Researcher: The target is a DUF4398 domain-containing protein from Gammaproteobacteria: MLNSVKPHWRALSLPALLTMMFIALPGCSSTPKPVAEMSAAETALNSAENEDATKHAPVRMDRARQKMKQAKLELAKENYESAKRLAEEAQADAELAKAITAKAEADRAVSELENSIKVLREEIMRARKRQ

The starting nanobody, numbered sequentially along its chain, is: QVQLVESGGGLVQAGDSLRLSCAASGLTFSSYFMGWFRQAPGREREFVASIDTNGRTLYGTDSVKGRFAISRDNAKNTMYLQMNSLKPEDTAVYYCAASRDDIDPGAADYWGQGTQVTVSS

Computed backbone of the complex, before any changes:
Amino acid sequence: MLNSVKPHWRALSLPALLTMMFIALPGCSSTPKPVAEMSAAETALNSAENEDATKHAPVRMDRARQKMKQAKLELAKENYESAKRLAEEAQADAELAKAITAKAEADRAVSELENSIKVLREEIMRARKRQ
Amino acid sequence: QVQLVESGGGLVQAGDSLRLSCAASGLTFSSYFMGWFRQAPGREREFVASIDTNGRTLYGTDSVKGRFAISRDNAKNTMYLQMNSLKPEDTAVYYCAASRDDIDPGAADYWGQGTQVTVSS
């Protein structure tokens, strides 16, 4: 019988098949390695940091950083679908933090303009009184 | 109608401690992210600390972290800011804020009126 010793061969095939099925199961994710998504998230985070978004949106920036950290952990585990989702969320949070920052800066510019108009009106009023 | 009322501010010397309180009414306090912000004269409002619905905390700068401690008591609908080793640069109006989501300045749903903290050297 191709060998009662065929159990070593069958043991090779049985444990190897189960091991290969086990290894293949972790690799059955339909999501490719999310290189583009990880890079886009890193770029968005760096852009938000360079725009001083932590000043105006510190809580949103903290969320973005934590999701990026978690995405890297999931990537290292080869959990590509989770890593991709976390990277996309980190990017969205960083972009929102940039939008919050841009709004805060625009509101400041409007306030500064309103103050300048007030000062100008007061100068016109003083000039009229001297006449 | 929702109200956030700060208290516990005042004039103190450098090195002293103060505890600020923010009493909330008209909301389900345990469901809100809570935060402290401060604004010194001539400066923009800055983030001091936040505490989420699970009690997780975030602090704005390294100089605040380790000196200030945010906490909440959901049974009393009150958030606290313990401020230790106060410095003149901590002089500001301190505001509490509440949000159903993130507690960033543009995202907060409610704000208190503010309480003055003055630290003399």
């Amino acid at each position: 019988m191709l060998n009662s010793v065929k159990p070593h061969w069958r043991a090779l095939s049985l444990p190897a098949l189960l091991t290969m099925m086990f290894i293949a199961l972790p690799g059955c994710s339909s999501t490719p390695k999310p290189v583009a998504e990880m890079s886009a998230a890193e770029t968005a985070l760096n852009s938000a940091e360079n725009e001083d978004a932590t000043k105006h949106a510190p809580v949103r920036m903290d969320r973005a950083r934590q999701k990026m950290k978690q995405a890297k952990l999931e990537l290292a585990k080869e959990n590509y679908e989770s890593a991709k989702r976390l990277a996309e969320e980190a990017q969205a949070d960083a972009e929102l933090a940039k939008a919050i920052t841009a709004k805060a800066e625009a509101d400041r510019a409007v306030s500064e303009l309103e103050n300048s108009i007030k000062v100008l009106r007061e100068e016109i009023m003083r000039a009229r009184k001297r006449q | 109608q929702v109200q956030l009322v700060e208290s516990g501010g005042g004039l103190v010397q450098a090195g002293d401690s103060l505890r600020l309180s923010c009493a909330a009414s008209g909301l389900t306090f345990s469901s809100y992210f809570m935060g402290w912000f401060r604004q010194a004269p001539g400066r923009e409002r800055e983030f001091v600390a936040s505490i989420d619905t699970n009690g997780r905390t975030l602090y704005g700068t390294d100089s605040v972290k380790g000196r200030f401690a945010i906490s909440r008591d959901n049974a009393k609908n009150t958030m606290y800011l313990q401020m230790n080793s106060l410095k003149p640069e901590d002089t500001a109006v301190y505001y509490c804020a509440a949000s159903r989501d993130d507690i960033d300045p543009g995202a907060a749903d409610y704000w208190g009126q503010g309480t003055q903290v003055t630290v003399s050297s």

Modeller: All structures and binding effects here are predicted by assessing modelled interfaces, not measured.

Researcher: The starting nanobody has no reliable pose to supply contacts. Should I expect Y59→F + P105→E, in its CDR2 and CDR3, to boost binding?

Modeller: No, expect essentially no change, so the start remains the incumbent, our best so far. E105 hydrogen-bonds to target H56, including backbone to backbone, while F59 finds no consistent partner. That foothold seems insufficient.

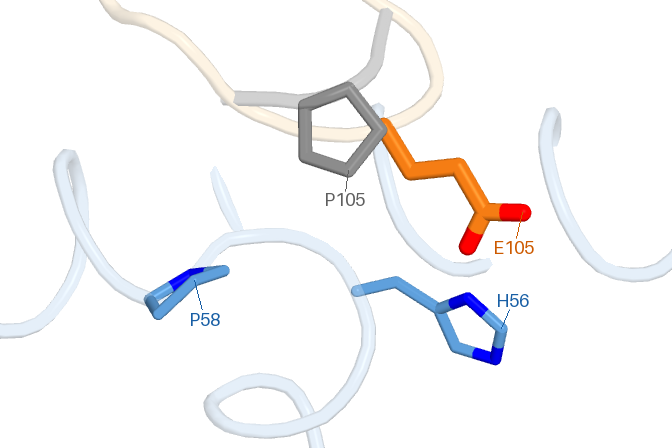
P105→E near target H56 and P58, with the old side chain gray, the new one orange and target residues blue. Each close-up shows one of several predicted models, with close polar atoms joined by dashes; the text goes by what most predictions agree on, which may be fewer bonds.

Researcher: I need a binder at least as good as the incumbent. Does Y59→F + I103→L + P105→E, adding a CDR3 edit on that same unplaced start, clear the bar?

Modeller: Yes, it is predicted to surpass it, and becomes the incumbent. E105 bonds to target H56 and rests against target A104. The extra leucine makes the difference, though it only grazes target V59. Perhaps its different branching helps the loop settle.

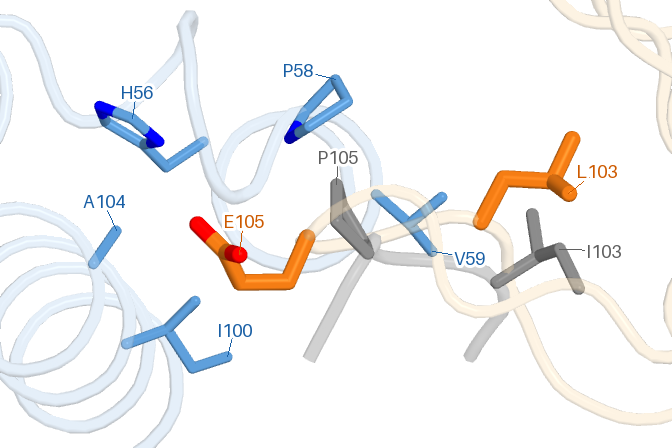
P105→E and I103→L with target H56, V59 and A104.

Researcher: Binder D104, in CDR3, lies against target A57 and V59, hydrogen-bonds to the V59 and R60 backbone, and salt-bridges R60. Is binding better with D104→F?

Modeller: No, it is predicted to be far worse, with no dependable pose. Phenylalanine cannot replace those polar bonds, which probably anchor this design.

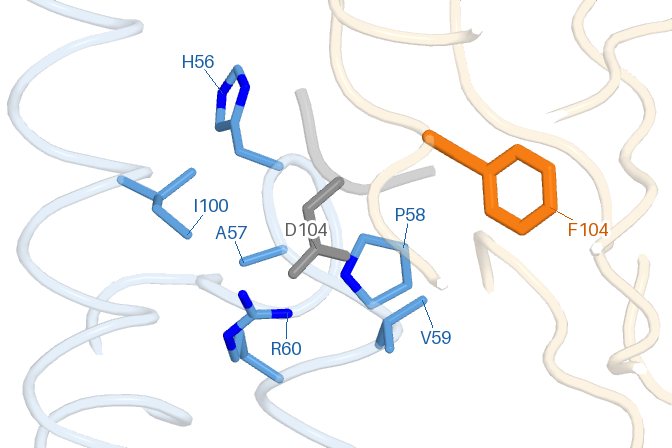
D104→F overlaid on the earlier pose, near target A57, V59 and R60.

Researcher: In CDR2, L58 touches target V59 and D62. Is L58→F likely to harm binding?

Modeller: No, it is likely beneficial, and we keep it. The ring also reaches target R63, plausibly covering more helix surface. Binder F47 now meets V59, and binder T57 and F59 gain backbone hydrogen bonds to Q66 and D62, although binder E44 leaves target R108.

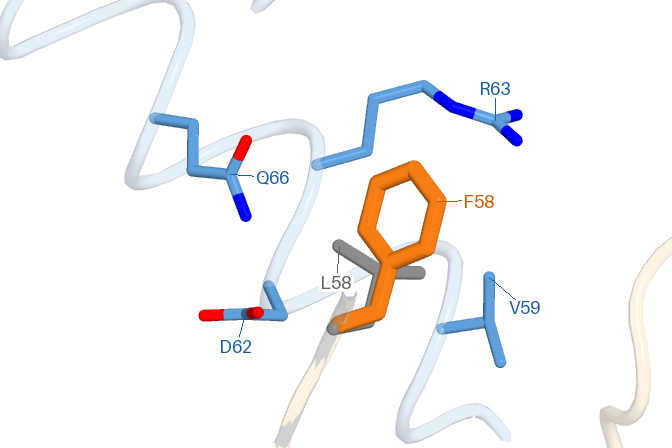
L58→F by target V59, D62, R63 and Q66, with the old binder overlaid on the new pose.

Researcher: S50, also in CDR2, just brushes target V59. Is binding lower or higher after S50→F?

Modeller: Much lower, by prediction, and the pose becomes uncertain. There is probably no room for a ring here.

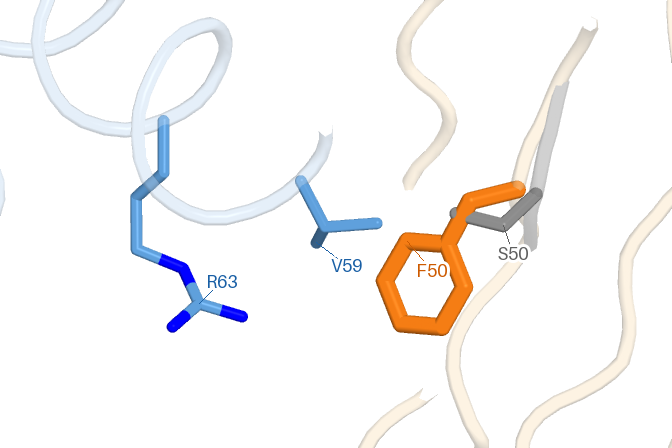
S50→F overlaid on the earlier pose, near target V59 and R63.

Researcher: Binder D104 still contacts target A57, V59 and R60. I'm curious whether D104→F, now with F58 present, leaves the target bound more firmly.

Modeller: Yes, more firmly in the model, making this the incumbent. F104 lies against V59. Binder D102 gives up its packing on V59 and R60 and its R60 salt bridge, but E105 now pairs with R60 and touches A57. The CDR2 contacts gained with F58 may hold the pose while CDR3 rearranges, which would explain the reversal.

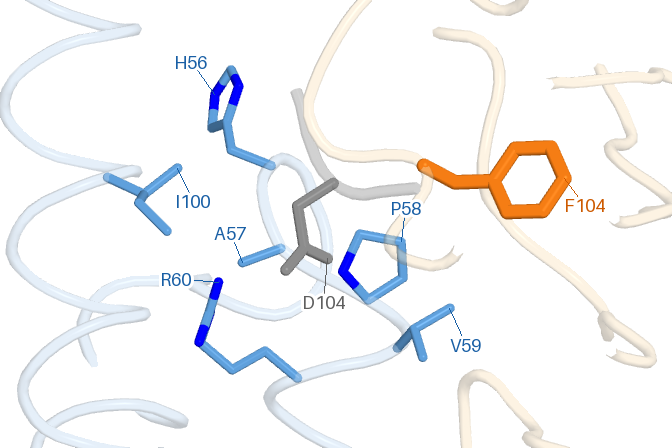
D104→F with target A57, V59 and R60.

Researcher: Binder S50 grazes target V59, F58 covers V59, D62, R63 and Q66, and F59 has a backbone bond to D62. Should I expect S50→T + F58→Y + F59→G to boost binding?

Modeller: No, expect a steep decline, without a reliable pose. Added bulk, a ring hydroxyl or a looser backbone could each disturb CDR2; their effects cannot be separated here.

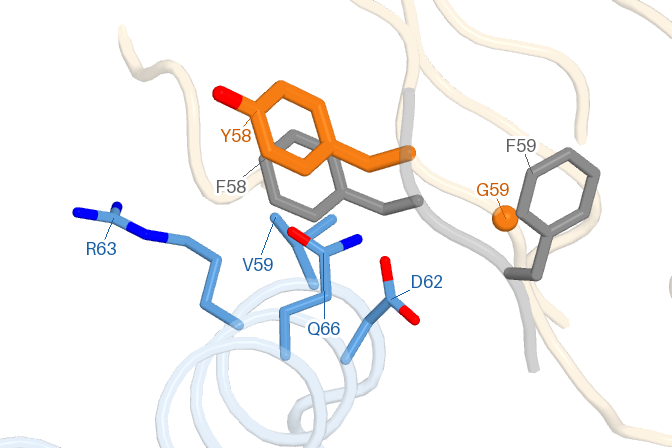
F58→Y and F59→G with target V59, D62, R63 and Q66.

Researcher: T57, in CDR2, makes a backbone hydrogen bond with target Q66. Does T57→P at least match the incumbent?

Modeller: No, its predicted binding falls short. The bond survives, so contacts don't explain the drop. Proline's rigidity may strain the segment beside F58.

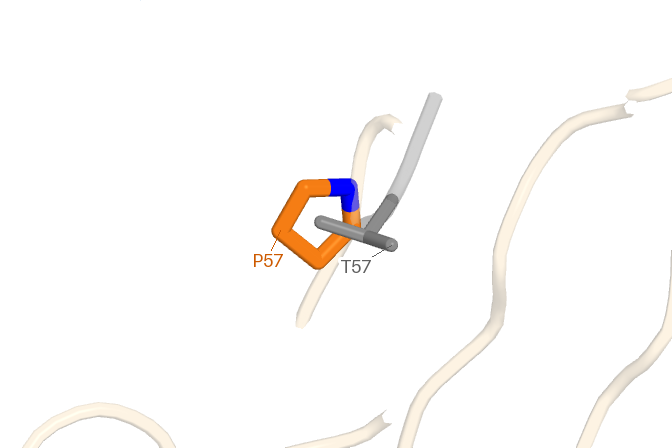
T57→P, with no target residue close enough to draw.

Researcher: Binder F58 spans target V59, D62, R63 and Q66. Does the nanobody bind better with F58→R?

Modeller: No, far worse in the prediction, with no convincing placement. Arginine might seem suited to D62, but it sacrifices the ring and brings positive charge near target R60 and R63.

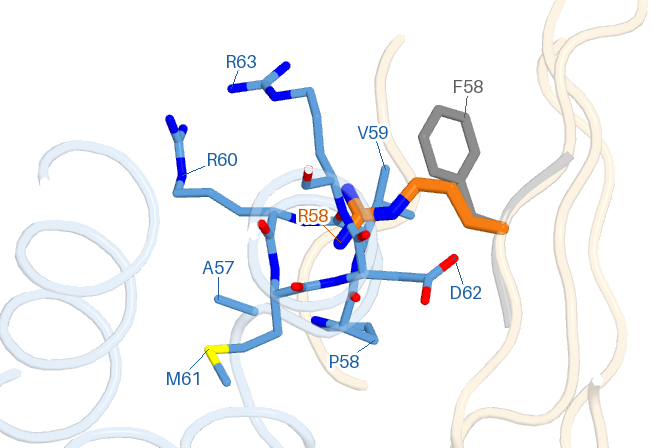
F58→R overlaid on the earlier pose, near target V59, R60, D62 and R63.

Researcher: R56, in CDR2, has no lasting target contact. Is R56→A likely to be harmful?

Modeller: No, likely neutral, and the incumbent stays. Alanine makes no steady contact either, though binder L103 picks up target R60. The arginine appears dispensable.

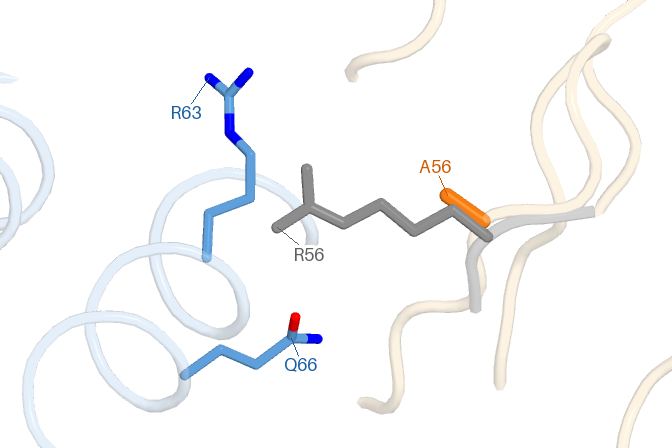
R56→A near target R63 and Q66.

Researcher: Back to binder F58, on its patch from target V59 to Q66. Is binding lower or higher after F58→W?

Modeller: It is predicted to be lower. Tryptophan touches the same residues, but binder T57 loses its backbone bond to Q66. The larger ring may nudge CDR2 out of position.

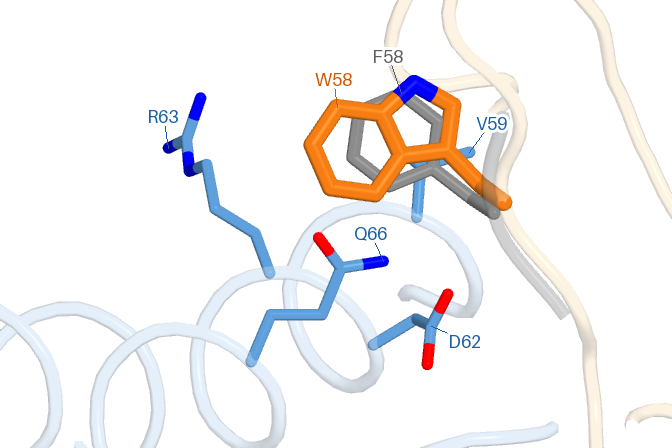
F58→W with target V59, D62, R63 and Q66.

Researcher: Binder E105 touches target A57 and salt-bridges R60. Does E105→Y leave the target more firmly held?

Modeller: No, the modelled hold is far weaker, and no clear pose emerges. With D104 gone and D102 disengaged, E105 is probably R60's essential charge partner.

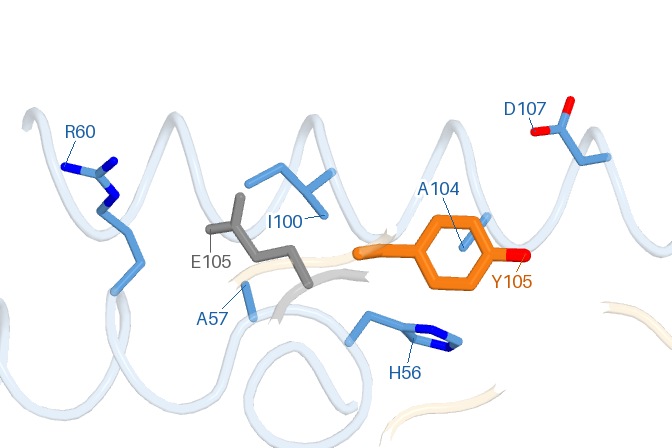
E105→Y with target H56, A57 and R60.

Researcher: Binder T57 bonds to target Q66, F58 covers its usual patch, and F104 rests on target V59. Should I expect a boost from T57→V + F58→Q + F104→Y?

Modeller: No, expect a large decline. The pose shifts: V57 loses steady contact, Q58 hydrogen-bonds to target D62 and R65, and Y104 moves to target I100. Binder R56 gains a salt bridge to D62, but the binder's E44 bridge to K55, F47 packing on V59 and F59 bond to D62 disappear. The new contacts apparently cannot compensate, though no single edit can be blamed.

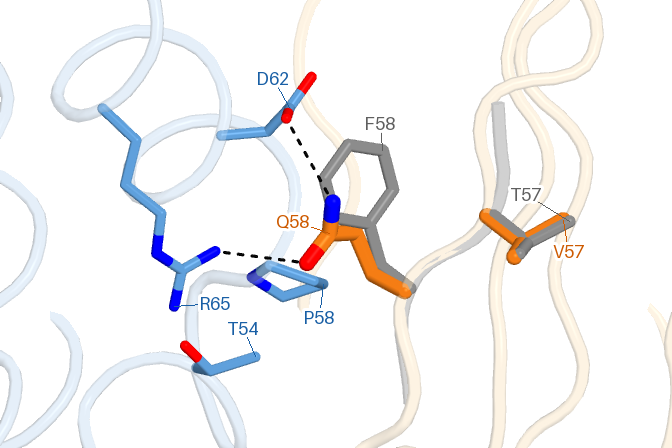
F58→Q and T57→V near target D62 and R65, with the old binder overlaid on the new pose.

Researcher: Binder R56 has no steady partner, while L103 shares target V59 with F58. Is R56→P + F58→L + L103→Y at least as good as the incumbent?

Modeller: No, it is predicted to fall far short, lacking a trustworthy pose. Undoing the earlier gain at 58 is a plausible cause, but the proline or tyrosine could contribute.

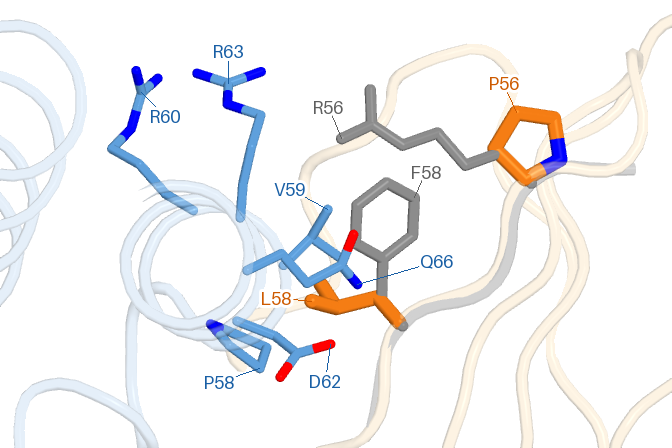
F58→L and R56→P overlaid on the earlier pose, near target V59, D62, R63 and Q66.

Researcher: Is binding better with F58→M, putting a flexible hydrophobic chain where the ring meets target V59, D62, R63 and Q66?

Modeller: No, the prediction is much worse, and the binder has no settled placement. Hydrophobicity alone seems insufficient; the flat, rigid shape probably matters.

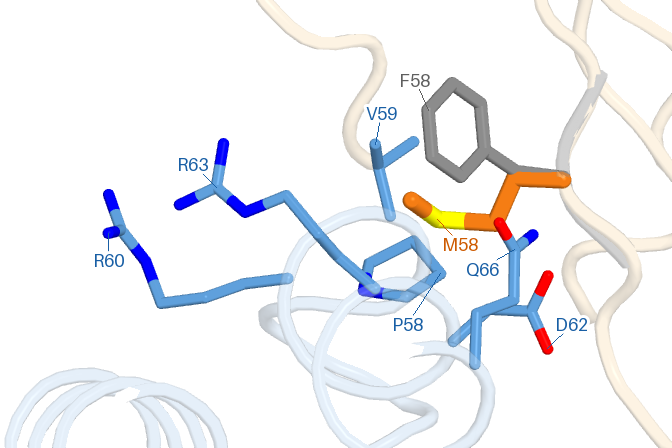
F58→M overlaid on the earlier pose, near target V59, D62, R63 and Q66.

Researcher: F33, in CDR1, has no consistent contact, and D102, in CDR3, only skims target V59. Is F33→A + D102→G likely to hurt?

Modeller: No, it is likely to help, and becomes the incumbent. A33 still has no partner and G102 still skims V59, but binder L103 and E105 now pack against target R60. Less bulk or more flexibility may let CDR3 settle; either edit could be responsible.

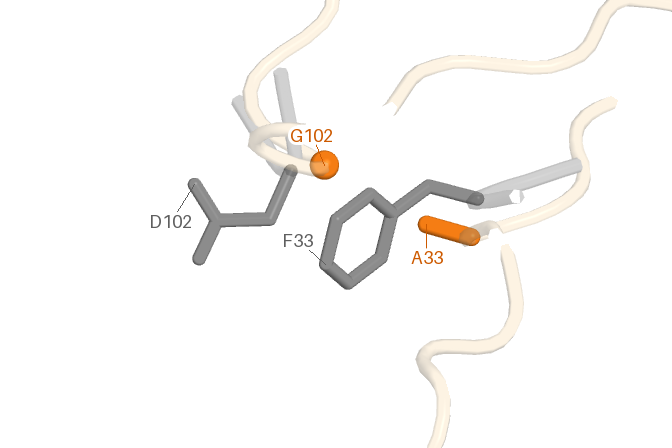
D102→G and F33→A, with no target residue close enough to draw.

Researcher: Given binder G102's faint contact with target V59, is binding lower or higher after G102→P?

Modeller: Far lower, the model suggests. Proline keeps that touch, but binder L103 leaves R60, F58 leaves Q66, and framework K65 loses its salt bridge to target D62. A constrained backbone here probably disturbs the wider fit.

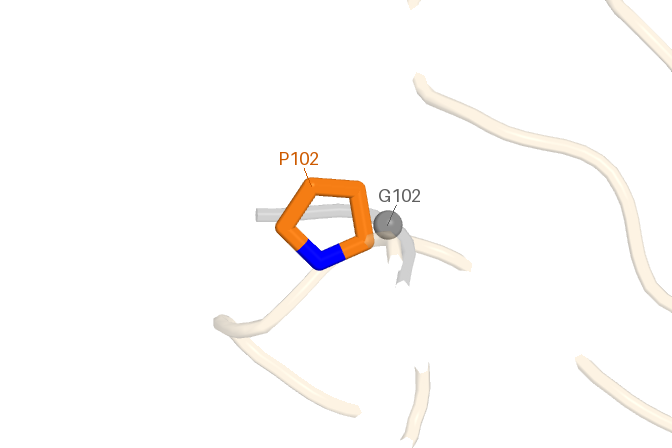
G102→P, with no target residue close enough to draw.

Researcher: Binder F58 covers target V59, D62, R63 and Q66, and F59's backbone bonds to D62. I'm curious whether F58→W + F59→L grips the target more firmly.

Modeller: No, much less firmly by prediction. Both positions keep their contacts, leaving the drop unexplained. Tryptophan was unfavorable before, and leucine may additionally support CDR2 less well.

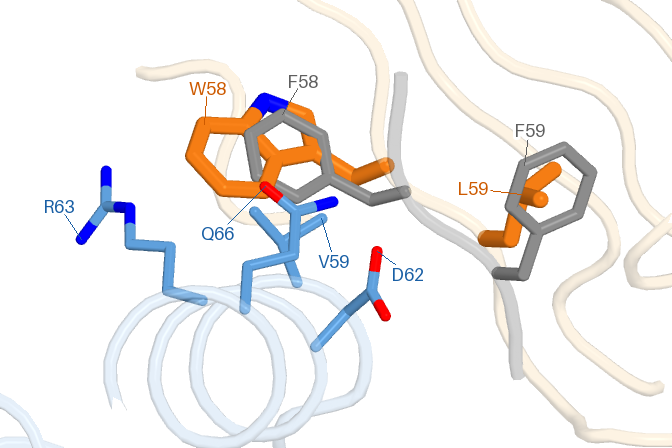
F58→W and F59→L with target V59, D62, R63 and Q66.

Researcher: Which design is best overall?

Modeller: The one carrying F33→A + L58→F + Y59→F + D102→G + I103→L + D104→F + P105→E. It has a confident modelled interface and is predicted to bind far better than the start: QVQLVESGGGLVQAGDSLRLSCAASGLTFSSYAMGWFRQAPGREREFVASIDTNGRTFFGTDSVKGRFAISRDNAKNTMYLQMNSLKPEDTAVYYCAASRDGLFEGAADYWGQGTQVTVSS

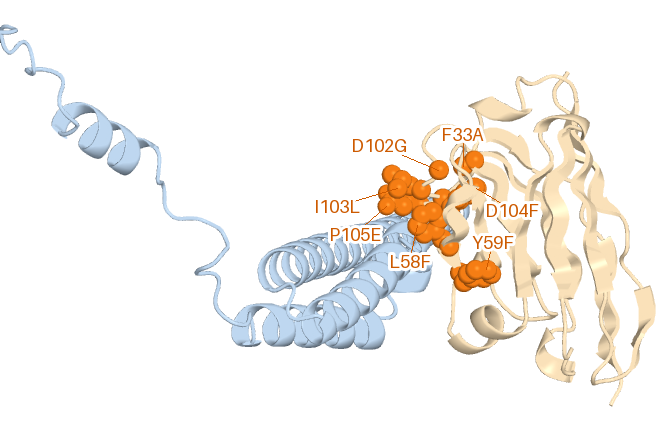
The final complex, with the target pale blue, the binder pale orange and side chains that differ from the start as orange spheres.

Researcher: What does this target want from a binder?

Modeller: The predictions favor covering its largely helical stretch from K55 to Q66. Phenylalanine at binder 58 is central, lying across target V59, D62, R63 and Q66. Around it, binder 57, 59 and 60 make backbone hydrogen bonds to Q66, D62 and R65, while framework F47 packs against target P58 and V59.

They also favor complementary charges: binder E105 for target R60, binder E44 for K55, and binder K65 for D62. In CDR3, leucine suits 103, packing against R60. Phenylalanine at 104 helps only once F58 is present, and it has no steady contact in the final model. Small residues at 33 and 102 are favored as a pair.

They argue against bulk at binder 50, proline at 57 or 102, trading E105's charge for a ring, and replacing F58 with a larger, flexible or positively charged side chain.